Nanobody recognition of an OmpA-like domain

A tyrosine on a strand of the target, an OmpA-like domain-containing protein from Gammaproteobacteria, offered the starting nanobody both a ring to lean against and a hydrogen-bonding partner. All structures and binding outcomes described here were computed, and none was measured in an experiment.

Target sequence: MHHIRFKWLAASCFLFFITGCSHVPPQPPPPKQYGEFCSQARECKFLTKLHKKKVVVSFYGDAIYLNVASDQLFEGRQTALTVKSADTMEAIADFLSCYQKITIKVTGYSGAFMTDAENQAYGKQQADAVVQYLWKACVHARMIYATSHSLPAGTKDYLVIETNKLP

Starting nanobody, numbered sequentially along its chain: EVQLVESGGGLVQPGGSLRLSCTTSTSFPFVFLMGWYRQAPGKQRELVASIVVDGSANYADSMKGRFTISRDNARNTVFLEMNNLTTEDTAVYYCNALVLLGGFDDDTYWGQGTQVTVSS

Folding the sequences together gives this model.
């Protein structure tokens, strides 16, 4: 039979789409069209690296969400990125470098304090540090900005990096 | 739209137990934080427990040891196991979810509530 190339091609596509990336979205994703600066294999490598750093990646329509616990990026209630966060932030920037014509919103979710106002201020400071890093990392974003949201007191803090594709 | 459907409320005797559940009923929620709040007649709504997508749980001080929150991320379902109930636990219990929908919608959603009544 003279279709070894067909079998080889089919097996490659099957493995990369179903088992190769180790991402687990909470819902079946829509057909995605991302990463025009990266091959599928390279994007899959970046997704695997993010998973190893406990960054949760979710795909919804044209949006991408990266969720990371604040204690991976910050120590205590400090607002400067730690030295140990460098690998995680590099992994995030590497993955985002696959995309162009995007906007990036970083939301700091905090329950570290008893009032909504304190939580929003603290969450914003964490998000600002992430925004500053991404801006310096030469990510191809038209806009990178920070916001925050208060969580119930005692809730673990999280950063959510959301991308949206521009037309 | 994101809808939350609570179940498991009802009438129970003091010392009894109930298990509440709440499921998102949309095809497209990214549910980051789920939780339970309660409101007794004439009182302000108060947090009972919340749980992050990574399984980290938080409890109001008065609930520790009696209530357990858990979630099933595959089904976007949160549970509240309530044990050793007293008449002071009588309230409407509300499910709550923080959902990320592309940045132009409200991030927080509430269920309609389920009544829990503890009486002898």
């Amino acid at each position: 039979m003279h279709h070894i190339r067909f079998k080889w091609l089919a097996a490659s596509c099957f493995l990369f789409f179903i088992t190769g990336c180790s991402h687990v979205p909470p819902q079946p994703p829509p057909p995605k069209q991302y990463g025009e600066f990266c091959s599928q294999a390279r994007e899959c490598k970046f997704l695997t690296k993010l998973h190893k750093k406990k960054v949760v990646v979710s795909f919804y329509g044209d949006a991408i969400y990266l969720n990371v616990a604040s204690d991976q990026l910050f120590e205590g209630r400090q607002t400067a990125l730690t030295v140990k966060s460098a690998d995680t932030m590099e992994a995030i920037a590497d993955f985002l470098s696959c995309y162009q014509k995007i906007t990036i919103k970083v939301t700091g979710y905090s329950g570290a304090f008893m009032t909504d106002a304190e939580n929003q201020a603290y969450g914003k400071q964490q998000a600002d540090a992430v925004v500053q890093y991404l801006w310096k990392a030469c990510v191809h974003a038209r806009m990178i900005y920070a916001t925050s949201h208060s969580l119930p007191a005692g809730t673990k803090d999280y950063l959510v990096i959301e991308t949206n594709k521009l037309p | 739209e994101v809808q939350l459907v609570e179940s498991g409320g009802g009438l129970v005797q003091p010392g009894g137990s109930l298990r509440l559940s709440c499921t998102t009923s949309t095809s497209f929620p990214f549910v980051f934080l789920m939780g339970w709040y309660r409101q007794a007649p004439g009182k302000q709504r108060e947090l009972v427990a919340s749980i992050v997508v990574d399984g980290s749980a938080n409890y109001a001080d008065s609930m520790k040891g009696r209530f357990t929150i858990s979630r099933d991320n595959a089904r976007n379902t949160v549970f509240l196991e309530m044990n050793n109930l007293t008449t002071e636990d009588t309230a409407v219990y509300y499910c709550n979810a923080l959902v990320l929908l592309g940045g132009f919608d409200d991030d927080t959603y509430w269920g309609q509530g389920t009544q829990v009544t503890v009486s002898s």

That tyrosine, Y158, met binder F32 in CDR1 and V52 and D54 in CDR2. Binder F30 rested on target Y60, while CDR3 reached target Y65, Y109, H149 and E162. Every mutation below was made in the binder.

Step 1. S27L and L33K in CDR1 were combined with L100W in CDR3. S27 had no stable contact, L33 grazed target L151 and P152, and L100 lay against target Y65. Introducing the three was predicted to lower binding sharply relative to the starting design. No reliable pose emerged, so the cause, perhaps a buried charge or an oversized ring, remained open.

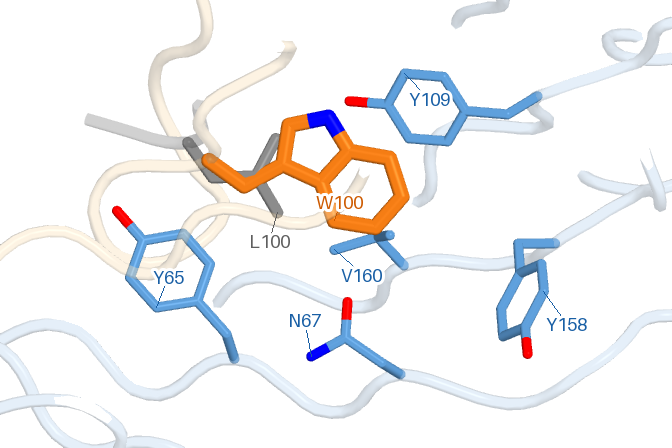
L100W, with the variant laid onto the earlier pose, showing the old side chain in gray, the new one in orange and target residues including Y65 and Y109 in blue. The close-ups each come from a single predicted structure, whose polar contacts are dashed; the description keeps to bonds found in a majority of the models.

Step 2. L98N and L100P replaced two CDR3 leucines, the first resting on target Y109 and H149, the second on Y65. The pair made the nanobody bind worse in the prediction, and it could not be placed with confidence. Lost nonpolar cover for those rings was plausible, but neither mutation could be blamed separately.

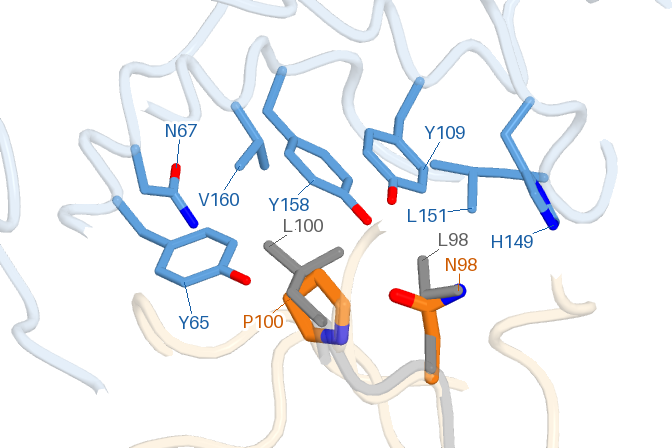
L98N and L100P beside target Y65, Y109 and H149.

Step 3. D107R reversed the charge of a CDR3 residue with no lasting target contact. By the model's reckoning, the variant was a stronger binder, and it became the working design. R107 also found no steady partner, although binder L33 settled against target P152. The contacts offered little explanation; tempering the charge of three consecutive aspartates may have favored the loop's bound shape.

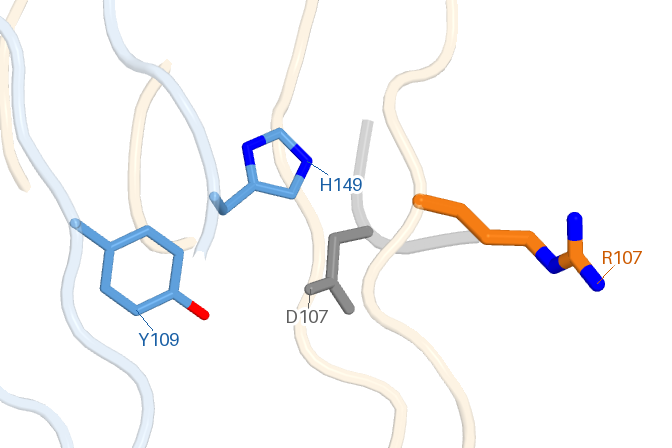
D107R with target Y109 and H149.

Step 4. F28N in CDR1 and L101R in CDR3 replaced residues that only brushed target Y60 and Y65, respectively. Introducing them raised predicted binding, and both were carried forward. The N28 backbone hydrogen-bonded to Y60, R101 still only brushed Y65, and binder L100 reached target Y109. Polar side chains may have suited these marginal positions, though the credit could not be divided.

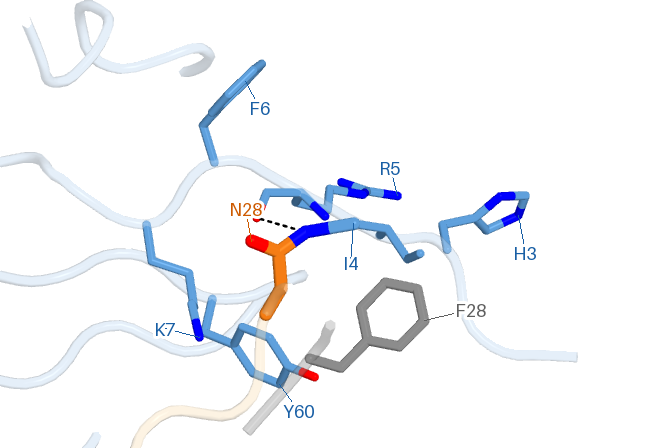
F28N near target Y60 and the stretch from H3 to K7.

Step 5. G103F added a ring to a CDR3 glycine whose backbone bonded to target E162. It made little difference to computed binding and was not kept. F103 lay against target T103, N164 and L166, while the backbone of binder G102 traded its bond to target Y65 for bonds to K105 and E162. Gains and losses apparently balanced.

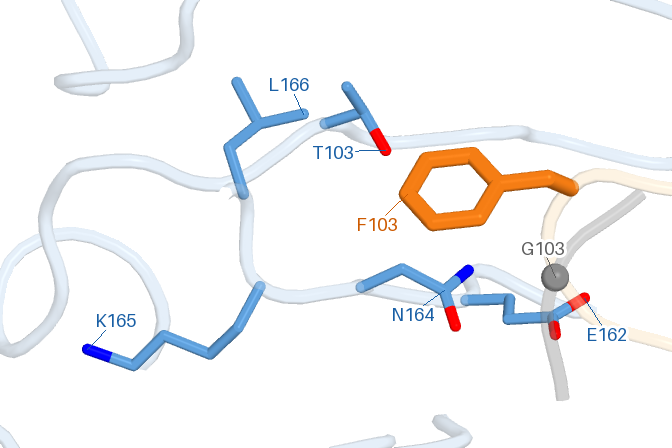
G103F with target T103, E162, N164 and L166.

Step 6. S50I altered a CDR2 serine in slight contact with target P152 and T155. The model judged the variant a weaker binder than the working design. I50 pressed on both residues, and binder L47 met P152. However, binder L33 lost P152, N58 lost its hydrogen bond to T155, and L100 lost target Y109, suggesting that the branched side chain displaced its neighbors.

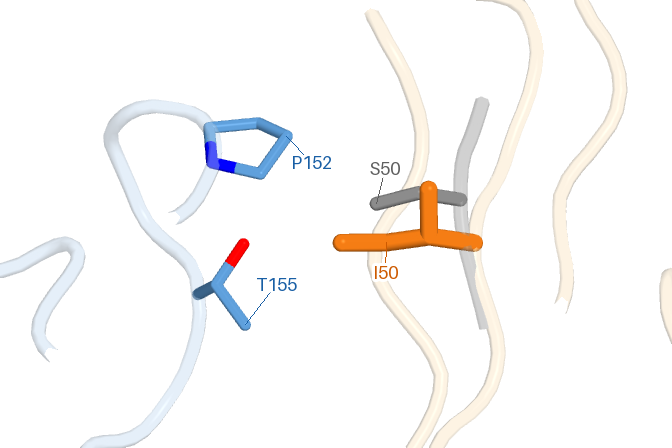
S50I beside target P152 and T155.

Step 7. V52I and V53I in CDR2 accompanied G103F. V52 had rested on target Y158, V53 had grazed N67, and G103 had bonded to E162. Introducing the set greatly lowered predicted binding. I52 spread across target T155, K156 and Y158, I53 stayed marginal, and F103 behaved as in step 5. Since G103F alone had been neutral, the added bulk in CDR2 was the likelier cause.

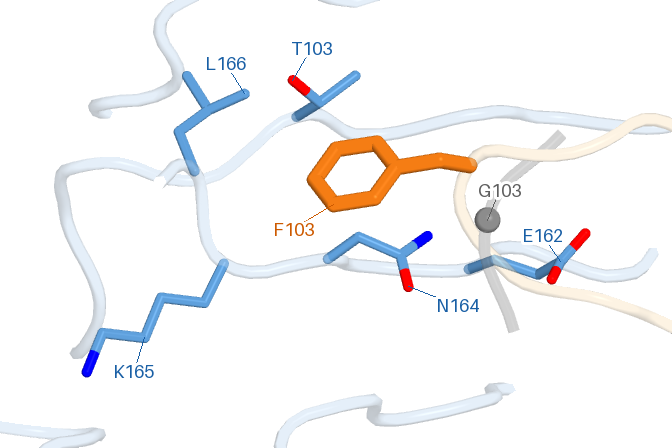
G103F in the triple variant, with target T103, N164 and L166.

Step 8. P29F, at a CDR1 proline that skimmed target Y60, was paired with G103F, at the glycine bonded to target E162. Together they made modelled binding worse. F29 still only skimmed Y60, F103 met target T103 and N164, and binder L100 moved from target Y109 to V160. Comparison with step 5 implicated P29F in this setting, possibly through that shift of the leucine.

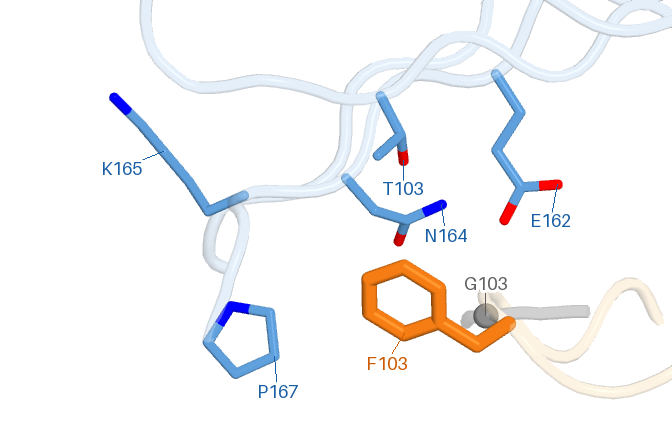
G103F in the double variant, with target T103, E162 and N164.

Step 9. F32Y and F104Y each added a hydroxyl. F32 had nestled among target Y109, Y158 and V160, and the backbone of F104 in CDR3 had bonded to target K105. The variant was computed to be a far weaker binder than the working design. The pose shifted, leaving Y32 against target N67 and V160, Y104 scarcely reaching K105, and binder D54 parted from Y158. A hydroxyl may have been unwelcome in the nonpolar seat of F32, although it was not tested alone.

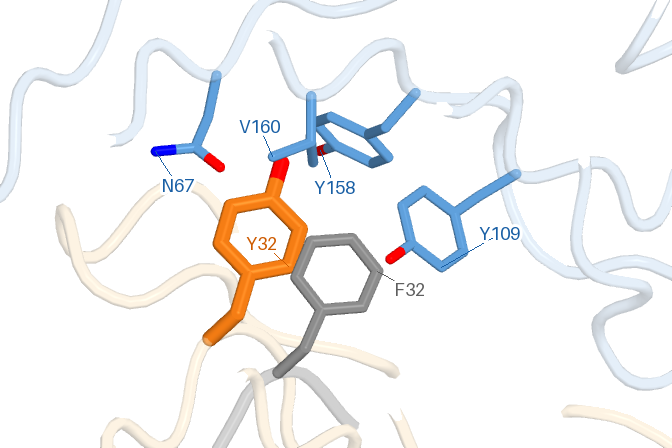
F32Y among target N67, Y109, Y158 and V160.

Step 10. F32G, S56T and G102I involved all three loops. F32 had contacted target Y109, Y158 and V160, S56 had grazed K156 and Y158, and the G102 backbone had bonded to Y65. Introducing them was predicted to lower binding steeply. In a shifted pose, T56 bonded to target K156 and I102 met Y60, but G32 hardly reached Y158, and binder D54 and N58 lost their bonds to target Y158 and A153. Removal of the central ring was a likely contributor.

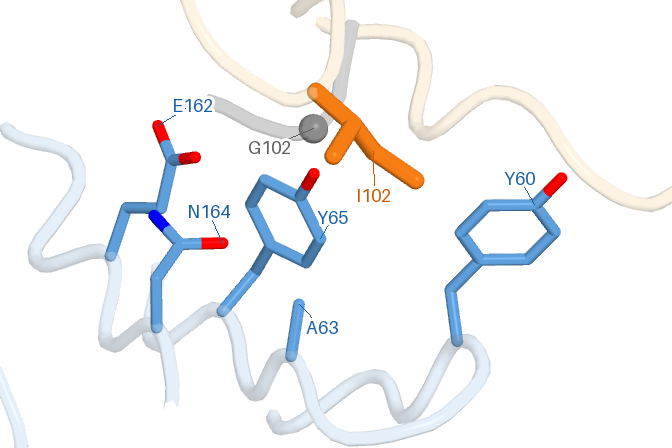
G102I with target Y60, Y65 and E162.

Step 11. D105W replaced a CDR3 aspartate lying lightly against target K105. It made the nanobody bind worse in the model. The pose was different, with W105 hydrogen-bonded to target E43 and lying on target C44, L47 and F59. The indole seemed to favor another nonpolar patch at the expense of the original interface.

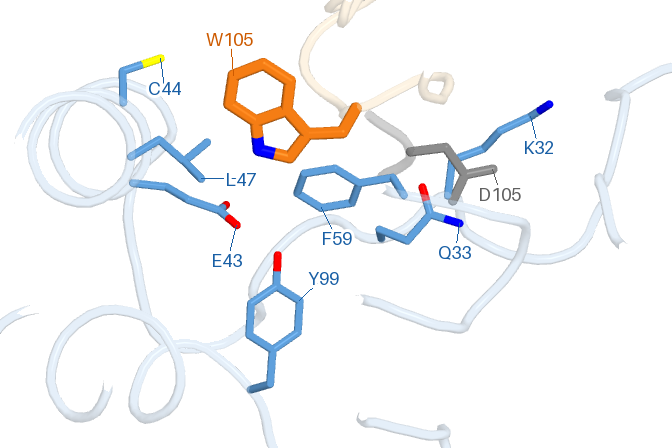
D105W near target E43, C44, L47 and F59, with the earlier binder laid onto the variant's pose.

Step 12. F32Y was combined with D106W in CDR3. F32 had sat among target Y109, Y158 and V160, while D106 had hydrogen-bonded to Y109 close to the like-charged target E162. By the model's estimate, this was a much weaker binder than the working design. In a different pose, both new rings lay on target C44 and L47, with Y32 bonded to T48 and the C44 backbone, and W106 to E43. Any relief of charge repulsion apparently failed to repay the lost contacts around Y109.

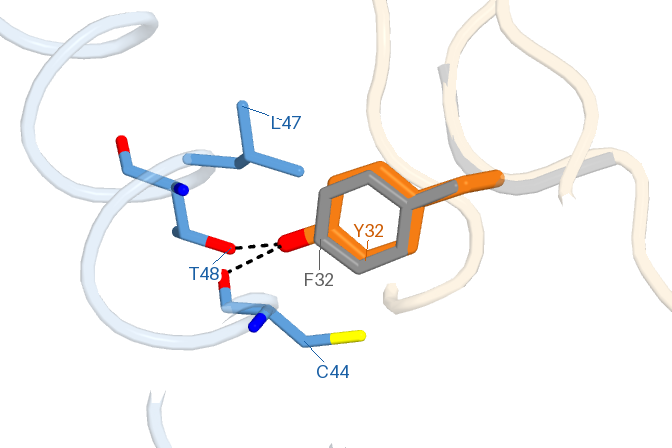
F32Y near target C44, L47 and T48, with the earlier binder laid onto the variant's pose.

Step 13. N28Y, F32V and D54K changed the residue bonded through its backbone to target Y60 and two partners of target Y158. Introducing them cut predicted binding severely, and no dependable pose was found. Shrinking the ring while replacing the hydrogen-bonding carboxylate plausibly undid recognition of Y158, but the effects could not be separated.

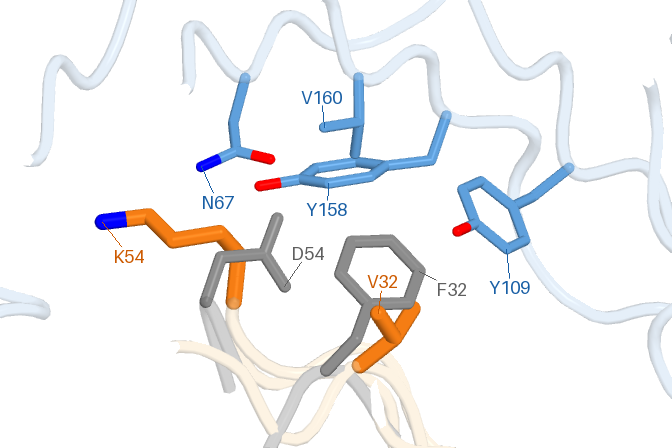
F32V and D54K with target Y109, Y158 and V160.

Step 14. P29F, L100P and G103F were made together. P29 had skimmed target Y60, L100 had rested on Y65 and Y109, and G103 had bonded to E162. The combination made predicted binding better and entered the working design. F29 and P100 touched the target only lightly, while F103 lay on T103. Binder F30, V53 and G102 gained contacts with target V160, N67 and K105, respectively, as L33, N58 and G102 lost theirs with P152, A153 and Y65. Only L100P distinguished this variant from that of step 8, so proline helped here, perhaps by reshaping CDR3. The loss in step 2 may thus have reflected L98N or the absence of the two phenylalanines.

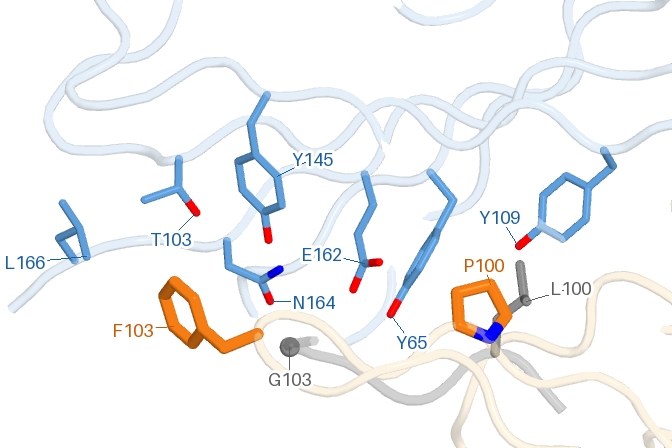
G103F and L100P with target Y65, T103, Y109 and E162.

Step 15. V52I and S56L enlarged two CDR2 residues, the first resting on target Y158, the second grazing K156 and Y158. The model rated the variant a weaker binder than the working design. I52 kept Y158 and L56 met K156, but binder F30 and V53 lost target V160 and N67. As in step 7, extra bulk may have disturbed the fit nearby.

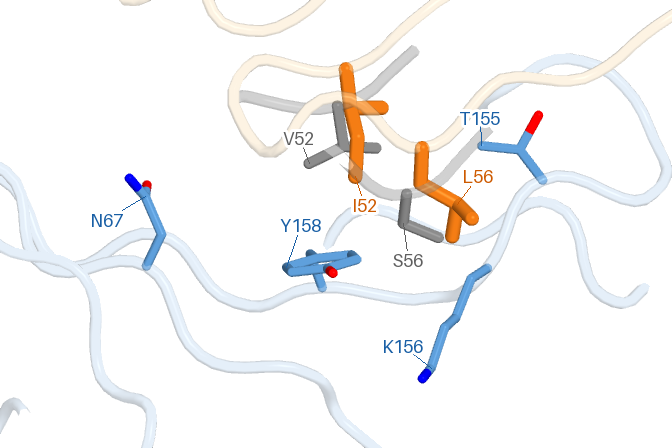
V52I and S56L beside target K156 and Y158.

The best design came from step 14. It carried F28N, P29F, L100P, L101R, G103F and D107R, and was predicted to bind far better than the starting nanobody, with a confidently modelled interface.

Final sequence: EVQLVESGGGLVQPGGSLRLSCTTSTSNFFVFLMGWYRQAPGKQRELVASIVVDGSANYADSMKGRFTISRDNARNTVFLEMNNLTTEDTAVYYCNALVPRGFFDDRTYWGQGTQVTVSS

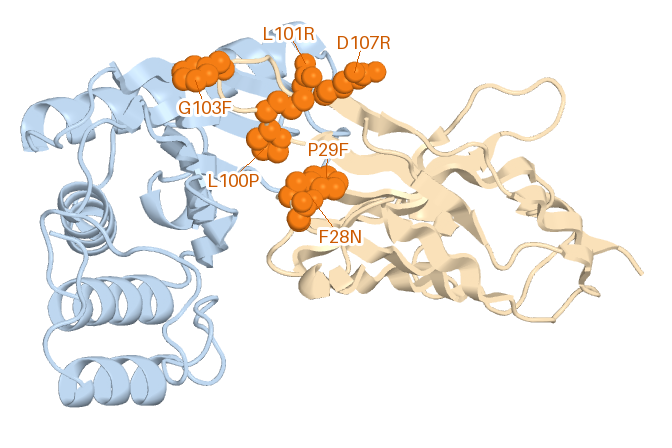
The final complex, with the target in pale blue, the binder in pale orange and side chains that differ from the start as orange spheres.

The predictions favored a binder that laid nonpolar side chains across the target's tyrosine-rich strands: F32 on Y109, L151, Y158 and V160, F30 on S58, Y60, Y65 and V160, and L98 on Y109 and H149. Short polar residues complemented them, with binder D54 bonded to target Y158, N58 to T155, and D106 to Y109 and, by a salt bridge, K105. In CDR3, the backbones of G102 and F104 engaged target K105, and G102 also reached E162. Arginine was favored at binder position 107, N28 and R101 as a pair, and P100 in company with F29 and F103. The predictions went against extra bulk at 50, tryptophan at 105, and every combination that enlarged V52 or replaced F32 or D106. New contacts were often a poor exchange when they unseated established ones.